Substitutions in a minibinder against a methyltransferase small domain-containing protein

The target was a methyltransferase small domain-containing protein.

Target sequence: MRPLPRSSAGSSPSDHGAEAGEASKVGAHLVGRHGEVGECEFTMFGRQWHLLPEVFAPAHTDSTQLFTRWLPFPVGGTFLEMGCGAGVTAVTAALEGCARVTAADINPQAVRNTRLNAARHGVADRVEAVRSDLFDALDPGARFDVVFWNSNVVHAPADFAYTRGLEHAVFDRDYAAHRRYVRDGLARLSGSGRLFLGFNSLGDTARLDAAVAQAGARITEHATLTNRASDVPVAFRLMEITR

Starting binder sequence: SKKEKLEKLNKEFKEELNKLLAEMKELKEQGIPGKMPEYKKVVKEMFDLVDKYWEERDKIKKEKN

Predicted structure:
């Protein structure tokens, strides 16, 4: 089973000239491609899924398939996904036996898309999809057995302006969301909880390492695969962050 | 009770949703492409049903016992 490359998902930066690099160019290209998708359904894991406008299309990259298969879903426990997109991972967590799933996204179209797919696959009563900038709208007392973010790995400079919902799936301005995820994600773990980050070779490893060090934490590679079959080879990495 | 209201809502929702999902499956088996108006109409009905479900679910959860 070989996943397609995990790209930074799709938006065009409004001004990226000062920090343009190979990853930023790939990110902008993926935004352009996803902006042209007119199809409202896709197949994954032998199931049909709805795809709404301005939601990143999981079928154009293998990251969703790969990370969903690698994650140790907490059967009978609680799962939180940041950046839920069309909801494939969150809905699959519920289908695999998680008792409660929280799916968060800053893009309100992604929240609605996840609700549609949770309903379509019979798990709406166990999935709570919420609009949130990472943890901001979540109950501050909520704790989770597994926390996961299929992250927007492409660094964008501090003056990058988000103009489309898709851009939030690809670009992290100043890597601020990665710093917040690491710090706040550790604080939201249950007693035996585990924190995961979906990452890839288009990401800024140095900035990620700095964010982990700033939180007094460690990062290890839970699973990885490098696929060289595509025009843009990508190393997919499911990272685990521990205190 | 909230529990009884939520159980009734969930049951009614599942029943109506299954009808729409079956209709979507039937249209695909007849060769109707997903972009055709008759398929899109059923998808819209399903979207409206799901939106209403979440709205009603939230109202019940906010009720005082």
């Amino acid at each position: 089973m070989r996943p397609l490359p995990r790209s930074s998902a799709g938006s065009s930066p409004s001004d990226h000239g000062a920090e343009a690099g190979e990853a930023s160019k790939v990110g902008a290209h993926l935004v352009g491609r996803h902006g042209e998708v007119g199809e409202c359904e896709f197949t994954m894991f032998g199931r049909q899924w709805h795809l709404l406008p301005e939601v990143f299309a999981p079928a154009h990259t293998d990251s969703t398939q790969l990370f969903t298969r690698w994650l140790p879903f907490p059967v009978g426990g609680t799962f939180l996904e940041m950046g839920c997109g069309a909801g494939v991972t969150a809905v699959t967590a519920a289908l695999e036996g998680c008792a409660r799933v929280t799916a968060a996204d800053i893009n309100p179209q992604a929240v609605r898309n996840t609700r549609l797919n949770a309903a379509r696959h019979g798990v709406a009563d166990r999935v709570e999809a919420v609009r949130s900038d990472l943890f901001d709208a979540l109950d501050p007392g909520a704790r989770f057995d597994v926390v996961f973010w299929n992250s927007n790995v492409v660094h964008a400079p501090a003056d990058f302006a988000y103009t489309r919902g898709l851009e939030h799936a690809v670009f992290d301005r100043d890597y601020a969301a990665h710093r917040r995820y690491v710090r706040d994600g550790l604080a939201r773990l249950s007693g035996s909880g585990r924190l995961f980050l979906g990452f890839n070779s288009l990401g800024d490893t140095a900035r990620l390492d700095a964010a982990v060090a700033q939180a007094g934490a460690r990062i290890t590679e839970h699973a990885t695969l490098t696929n060289r079959a595509s025009d843009v080879p990508v190393a997919f990495r499911l990272m685990e962050i521990t205190r | 009770s909230k529990k009884e209201k939520l159980e009734k809502l969930n049951k009614e929702f599942k029943e109506e949703l299954n009808k729409l999902l079956a209709e979507m499956k039937e249209l695909k088996e007849q060769g109707i492409p997903g972009k055709m108006p008759e398929y899109k109409k059923v998808v819209k009905e399903m979207f409206d049903l799901v939106d209403k479900y979440w709205e009603e679910r939230d109202k019940i959860k906010k009720e005082k016992n």

All structures and binding outcomes described here were computed, and none was measured in an experiment.

The first design carried K28R. In the binder's first helix, K28 formed a salt bridge with target E41 and lay near the like-charged target R120. Computationally, the variant bound far more favorably than the start, and it became the running best. R28 kept both neighbors and also rested against target Q48, while binder R57 lost a backbone hydrogen bond to target A124. Arginine's broad guanidinium group probably let it reach E41 and Q48 together.

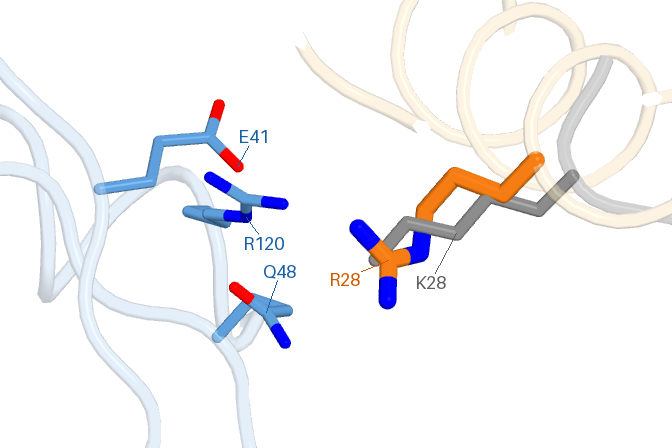
K28R, with the old side chain in gray overlaid on the new pose, the new one in orange, and target E41, Q48 and R120 in blue. The close-ups each come from a single predicted structure, whose polar contacts are dashed; only those that persist from model to model count as bonds in the text.

R28G removed the side chain that met target E41 and Q48. Predicted affinity fell sharply relative to the running best, and the variant could not be placed reliably on the target. Glycine offers no charge and tends to loosen helices, and either could have contributed.

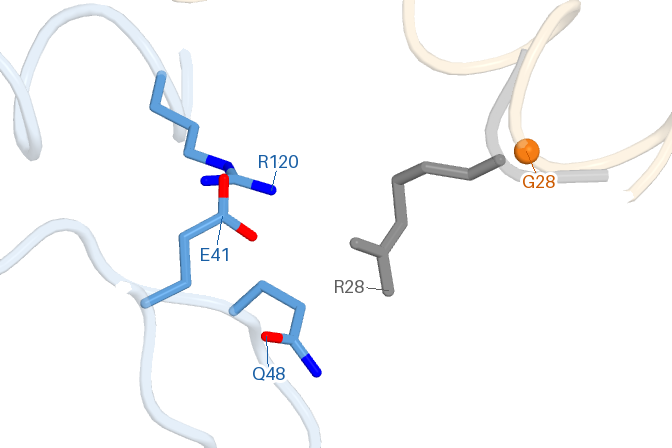
R28G overlaid on the earlier pose, with target E41, Q48 and R120.

Y39F, in the binder's second helix, took the hydroxyl from a tyrosine that hydrogen-bonded to target E41 and R120. The substitution was predicted to leave the binder holding on much less tightly. No well-defined complex emerged. Because phenylalanine retains the ring, the result pointed to the hydroxyl as an important part of Y39.

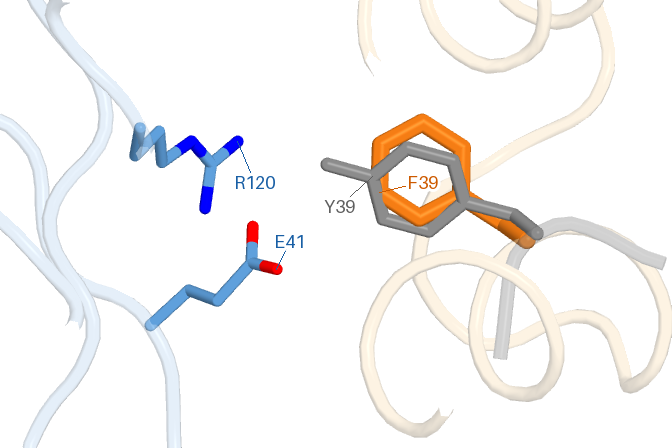
Y39F overlaid on the earlier pose, with target E41 and R120.

R28Y put an uncharged aromatic ring in place of the arginine paired with target E41. The computed consequence for complex formation was a large loss. The binder adopted a different pose, in which Y28 lay against target H155 and P157 and hydrogen-bonded to R207. Those contacts apparently did not make up for the original arrangement.

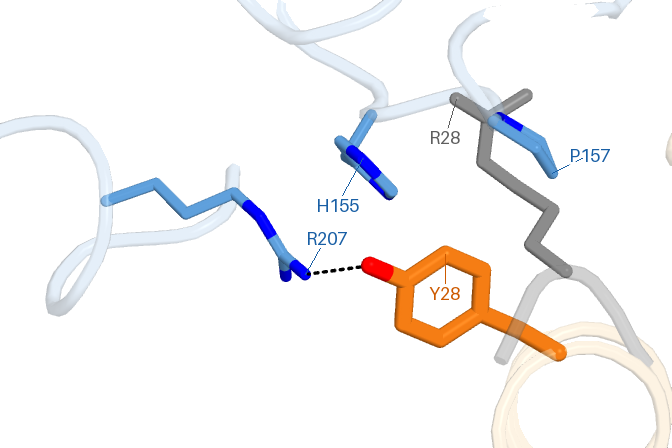
R28Y with target H155, P157 and R207, the old binder overlaid on the new pose.

M24W/V43E changed one residue in each helix: M24 grazed target R120, and V43 had marginal contact with target E41 and H50. With this pair, modelled binding weakened greatly, and the binder's placement became uncertain. The tryptophan may have been too bulky, or the glutamate may have repelled E41, but their effects could not be separated.

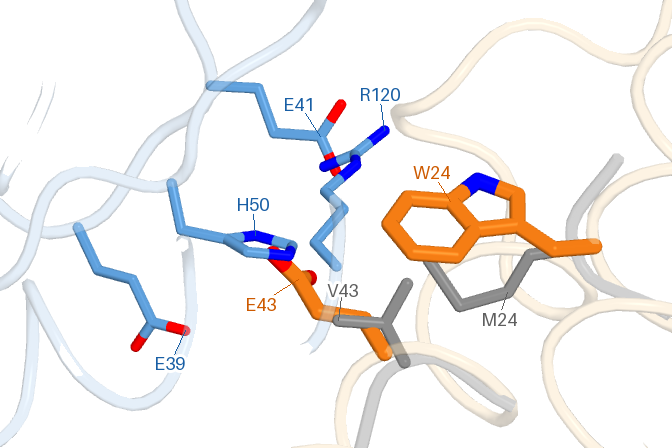
M24W/V43E overlaid on the earlier pose, with target E39, E41, H50 and R120.

W54Y shrank a second-helix aromatic residue that lay against target R115 and E128. Predicted binding came out about equal to that of the running best, and W54 was retained. Y54 still met R115 but not E128, and binder R28 lost its salt bridge to target E41. A single ring seemed sufficient to cover the long side chain of R115.

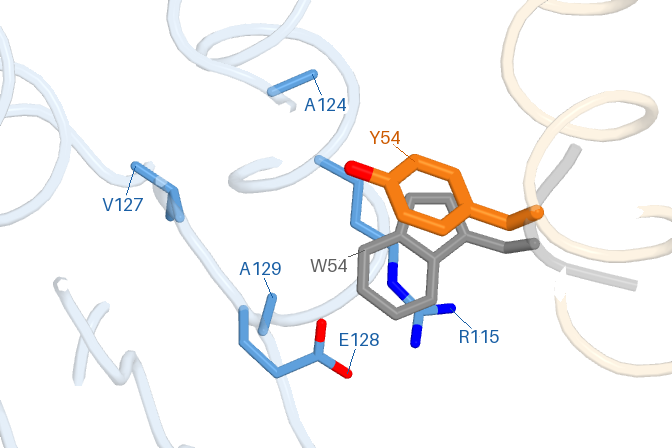
W54Y with target R115, A124, V127, E128 and A129.

F47H placed a polar ring in the second helix, where phenylalanine contacted target H50 and L116. In the calculations, this binder compared very unfavorably with the running best. H47 kept L116 but lost H50. Elsewhere, binder F13 gained contact with target A119, and binder R57 gained backbone hydrogen bonds to target A124 and V127. The cost of a polar group beside leucine plausibly outweighed these additions.

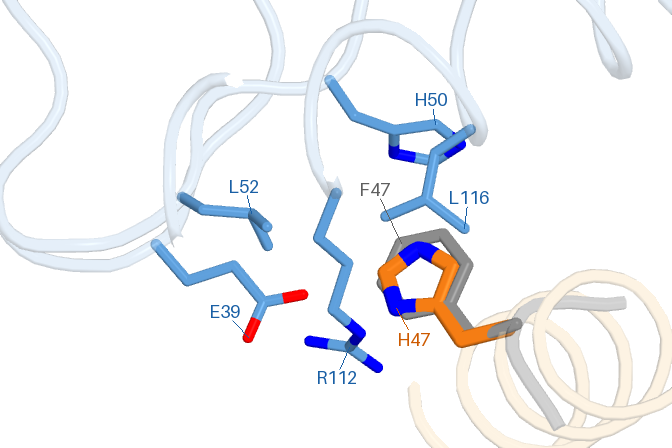
F47H with target E39, H50, L52, R112 and L116.

L17I moved the branch point of a first-helix side chain that sat against target A119. For this variant, expected affinity stayed about level, and the running best was unchanged. I17 only brushed A119, while binder M46 shifted from target H50 to R120. The similar size and hydrophobicity of the two isomers may explain the tolerance.

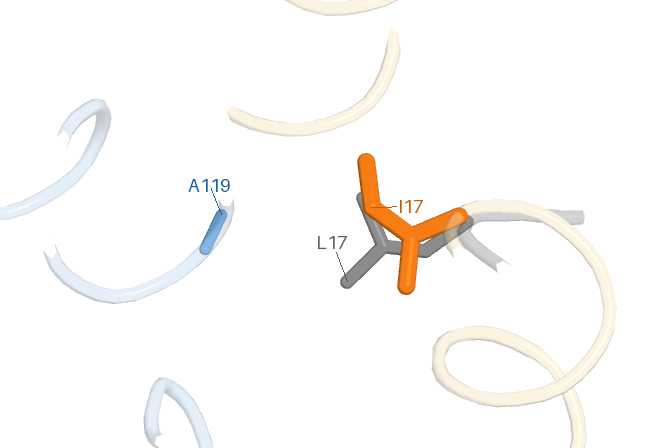
L17I with target A119.

L17F replaced the same leucine beside target A119 with a larger, aromatic residue. It was predicted to make the binder hold the target more tightly, and K28R/L17F became the running best. F17 spanned target L116, A119 and R120. Binder F13, F47 and W54 gained contacts with target A119, R112 and A129, respectively, while binder M46 left target H50. The small alanine probably left room for a ring to cover more of the target helix.

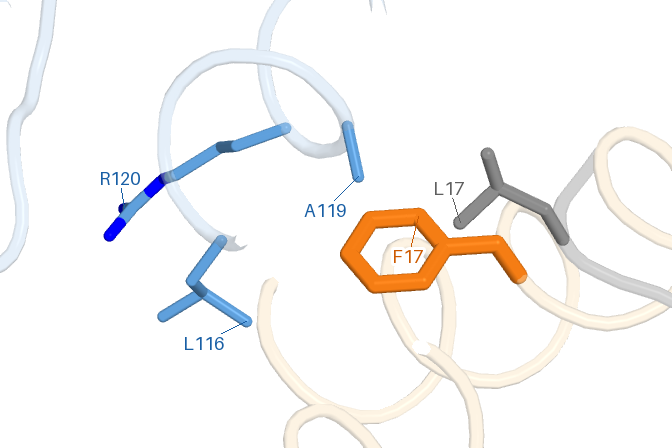
L17F with target L116, A119 and R120.

Y39A cut back the tyrosine that both leaned on target E41 and hydrogen-bonded to it. The result was a large loss in computed binding, with no dependable placement of the binder. Like phenylalanine, alanine lacks the hydroxyl, which again suggested that this hydrogen bond helped to anchor the complex.

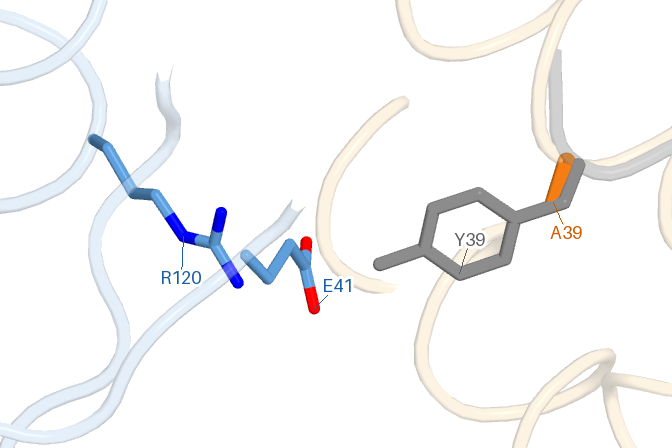
Y39A overlaid on the earlier pose, with target E41 and R120.

R28N exchanged the arginine that formed a salt bridge with target E41 for a short, neutral amide. With R28N, predicted binding weakened severely. The binder settled in another pose, with N28 touching target H155 and hydrogen-bonding to its backbone. Together with glycine and tyrosine, asparagine suggested that the original pose benefited from a long, positive side chain here.

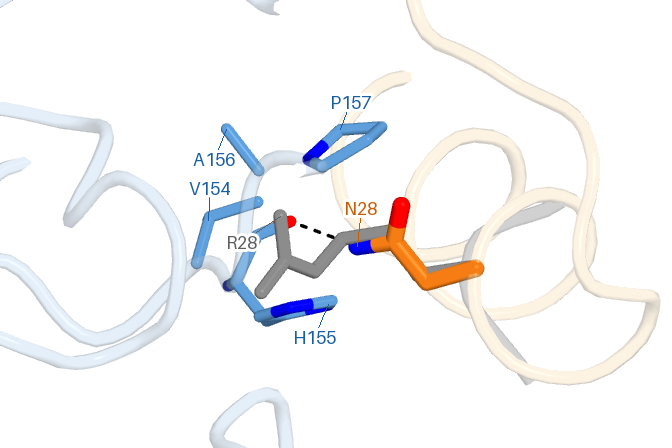
R28N with target V154, H155, A156 and P157, the old binder overlaid on the new pose.

V43L/F47L altered neighboring turns of the second helix, where V43 contacted target H50 and F47 contacted target H50, L52, R112 and L116. Modelled binding came out stronger than for the running best, and both substitutions were carried forward. L43 only skimmed H50 and L116, while L47 kept all of the phenylalanine's partners except H50. Binder M24, Y39 and M46 gained contacts with target H50, C40 and L116, respectively. Binder R28 no longer sat close to target R120, and binder W54 lost target E128 and A129. The pair may have let the helices seat more comfortably, although neither leucine could be credited alone.

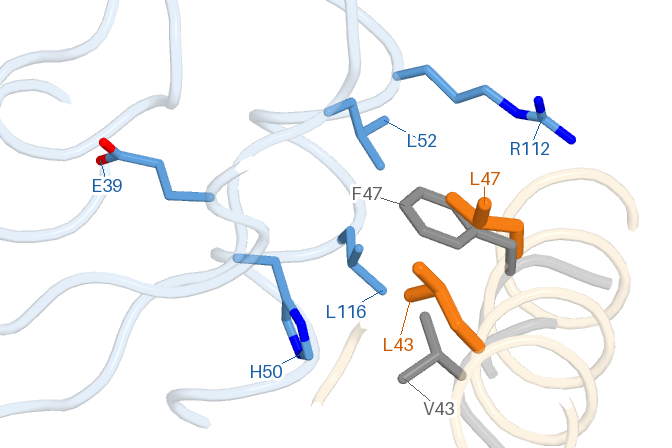
V43L/F47L with target E39, H50, L52, R112 and L116.

M46W enlarged a second-helix residue that now rested on target L116. Computationally, this binder fared far worse than the running best, and no clear binding mode was found. A rigid indole probably could not fit the space occupied by the flexible methionine.

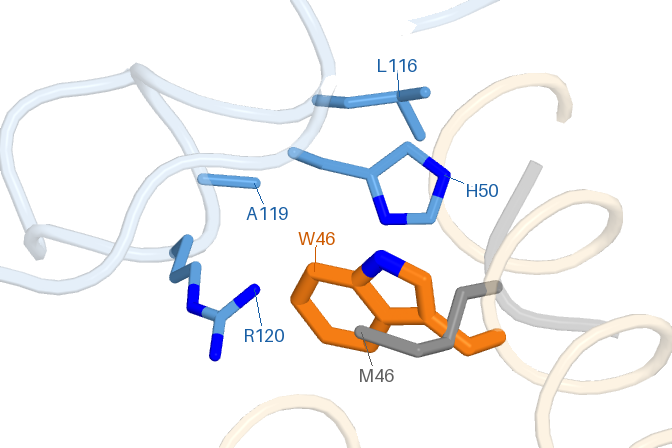
M46W with target H50, L116, A119 and R120.

R57M removed the charge from a second-helix arginine that formed a salt bridge with target E128 and hydrogen bonds to the backbone of target A124 and V127. Predicted affinity fell relative to the running best. M57 made no lasting contact, binder K61 lost its own salt bridge to E128, and binder W54 shifted from A124 to V127 and E128. Methionine offers length but no hydrogen-bond donors, which likely explained the decline.

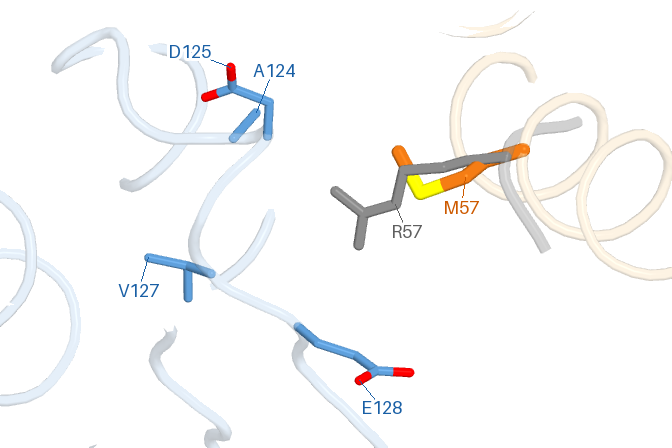
R57M with target A124, D125, V127 and E128.

D51R reversed the charge of the second-helix aspartate paired with target R112. By prediction, it left the binder attached much less tightly, and the geometry of the complex was unresolved. The likely cause was that an attraction had become a repulsion between two bulky arginines.

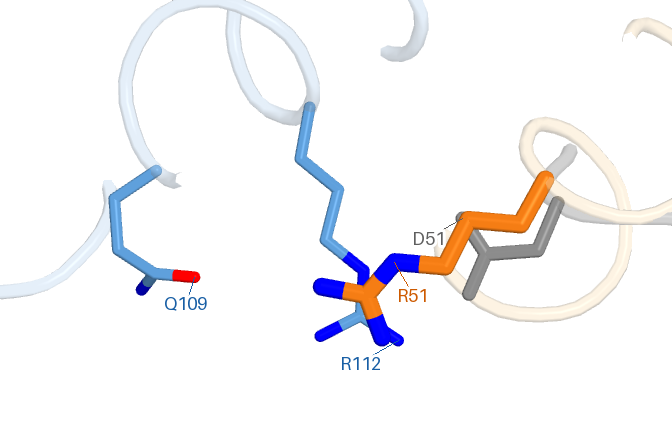
D51R overlaid on the earlier pose, with target Q109 and R112.

D51N neutralized the same partner of target R112 while roughly preserving its shape. The computed effect on complex formation was a loss, though a smaller one than with charge reversal. N51 found no steady partner, and binder L47 lost contact with R112, while binder R28 lay against target E41 and near R120 again. The negative charge therefore seemed to matter beyond shape alone.

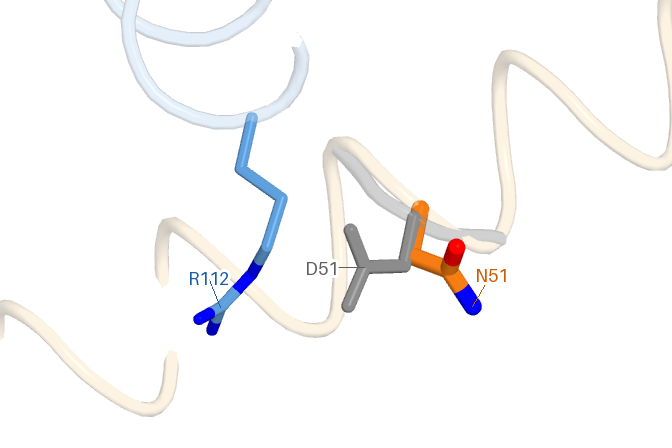
D51N with target R112.

D58N neutralized a second-helix aspartate that sat near the like-charged target E128. With D58N, predicted binding held roughly steady, and the substitution was not kept. N58 made only glancing contact with E128. Any repulsion from D58 may already have been softened by water or by binder R57 and K61 nearby.

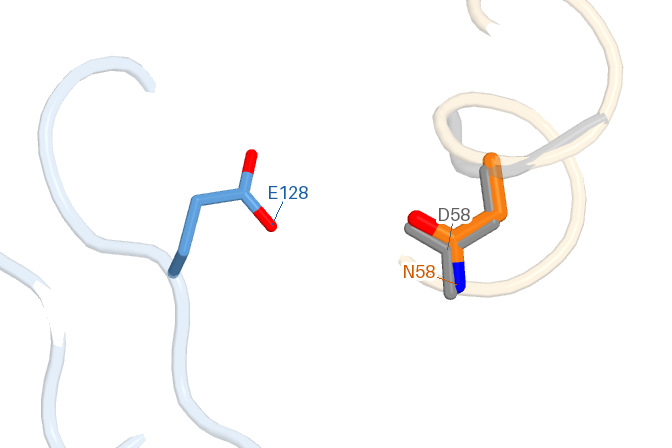
D58N with target E128.

R57Q put a shorter, neutral, polar residue in place of the arginine that engaged target E128 and the backbone of target A124 and V127. Computed binding came out weaker than for the running best. Q57 scarcely reached A124, and binder K61 again lost its salt bridge to E128. Since methionine had also fallen short, the site appeared to favor arginine's combination of reach, charge and hydrogen-bond donors.

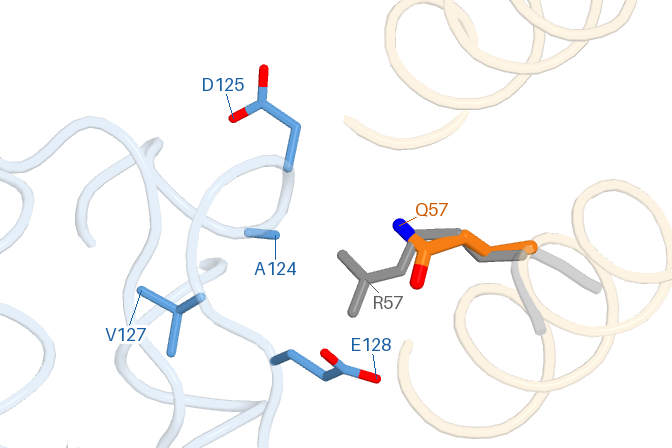
R57Q with target A124, D125, V127 and E128.

The best design overall carried L17F/K28R/V43L/F47L. It was predicted to bind far better than the start, and its interface was modelled with confidence.

Final binder sequence: SKKEKLEKLNKEFKEEFNKLLAEMKELREQGIPGKMPEYKKVLKEMLDLVDKYWEERDKIKKEKN

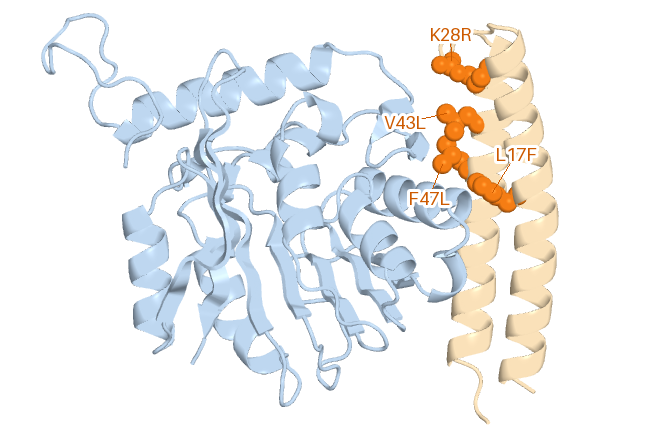
The whole final complex, with the target in pale blue, the binder in pale orange and the side chains that differ from the start as orange spheres.

Against this target, the predictions favored a hydrophobic binder face over the helix bearing target R115, L116, A119 and R120. Binder F13, F17, L21, M46, L47, V50 and W54 supplied that face, with M24 resting on target H50. Binder position 17 did best with phenylalanine, position 54 accepted tryptophan or tyrosine, and leucines at 43 and 47 helped as a pair.

Around that face, the predictions favored specific polar partners on the binder: a tyrosine at 39 for target E41, a negative charge at 51 for target R112, and an arginine at 57, accompanied by K61, for target E128 and the nearby backbone. Arginine was also the preferred residue at 28, although its salt bridge was not a steady feature of the final model, so contacts explained that preference only in part. The charge at 58 mattered little. The predictions argued against neutral residues at 28, 51 or 57, a positive charge at 51, loss of the hydroxyl at 39, histidine at 47, tryptophan at 46, and the combination M24W/V43E.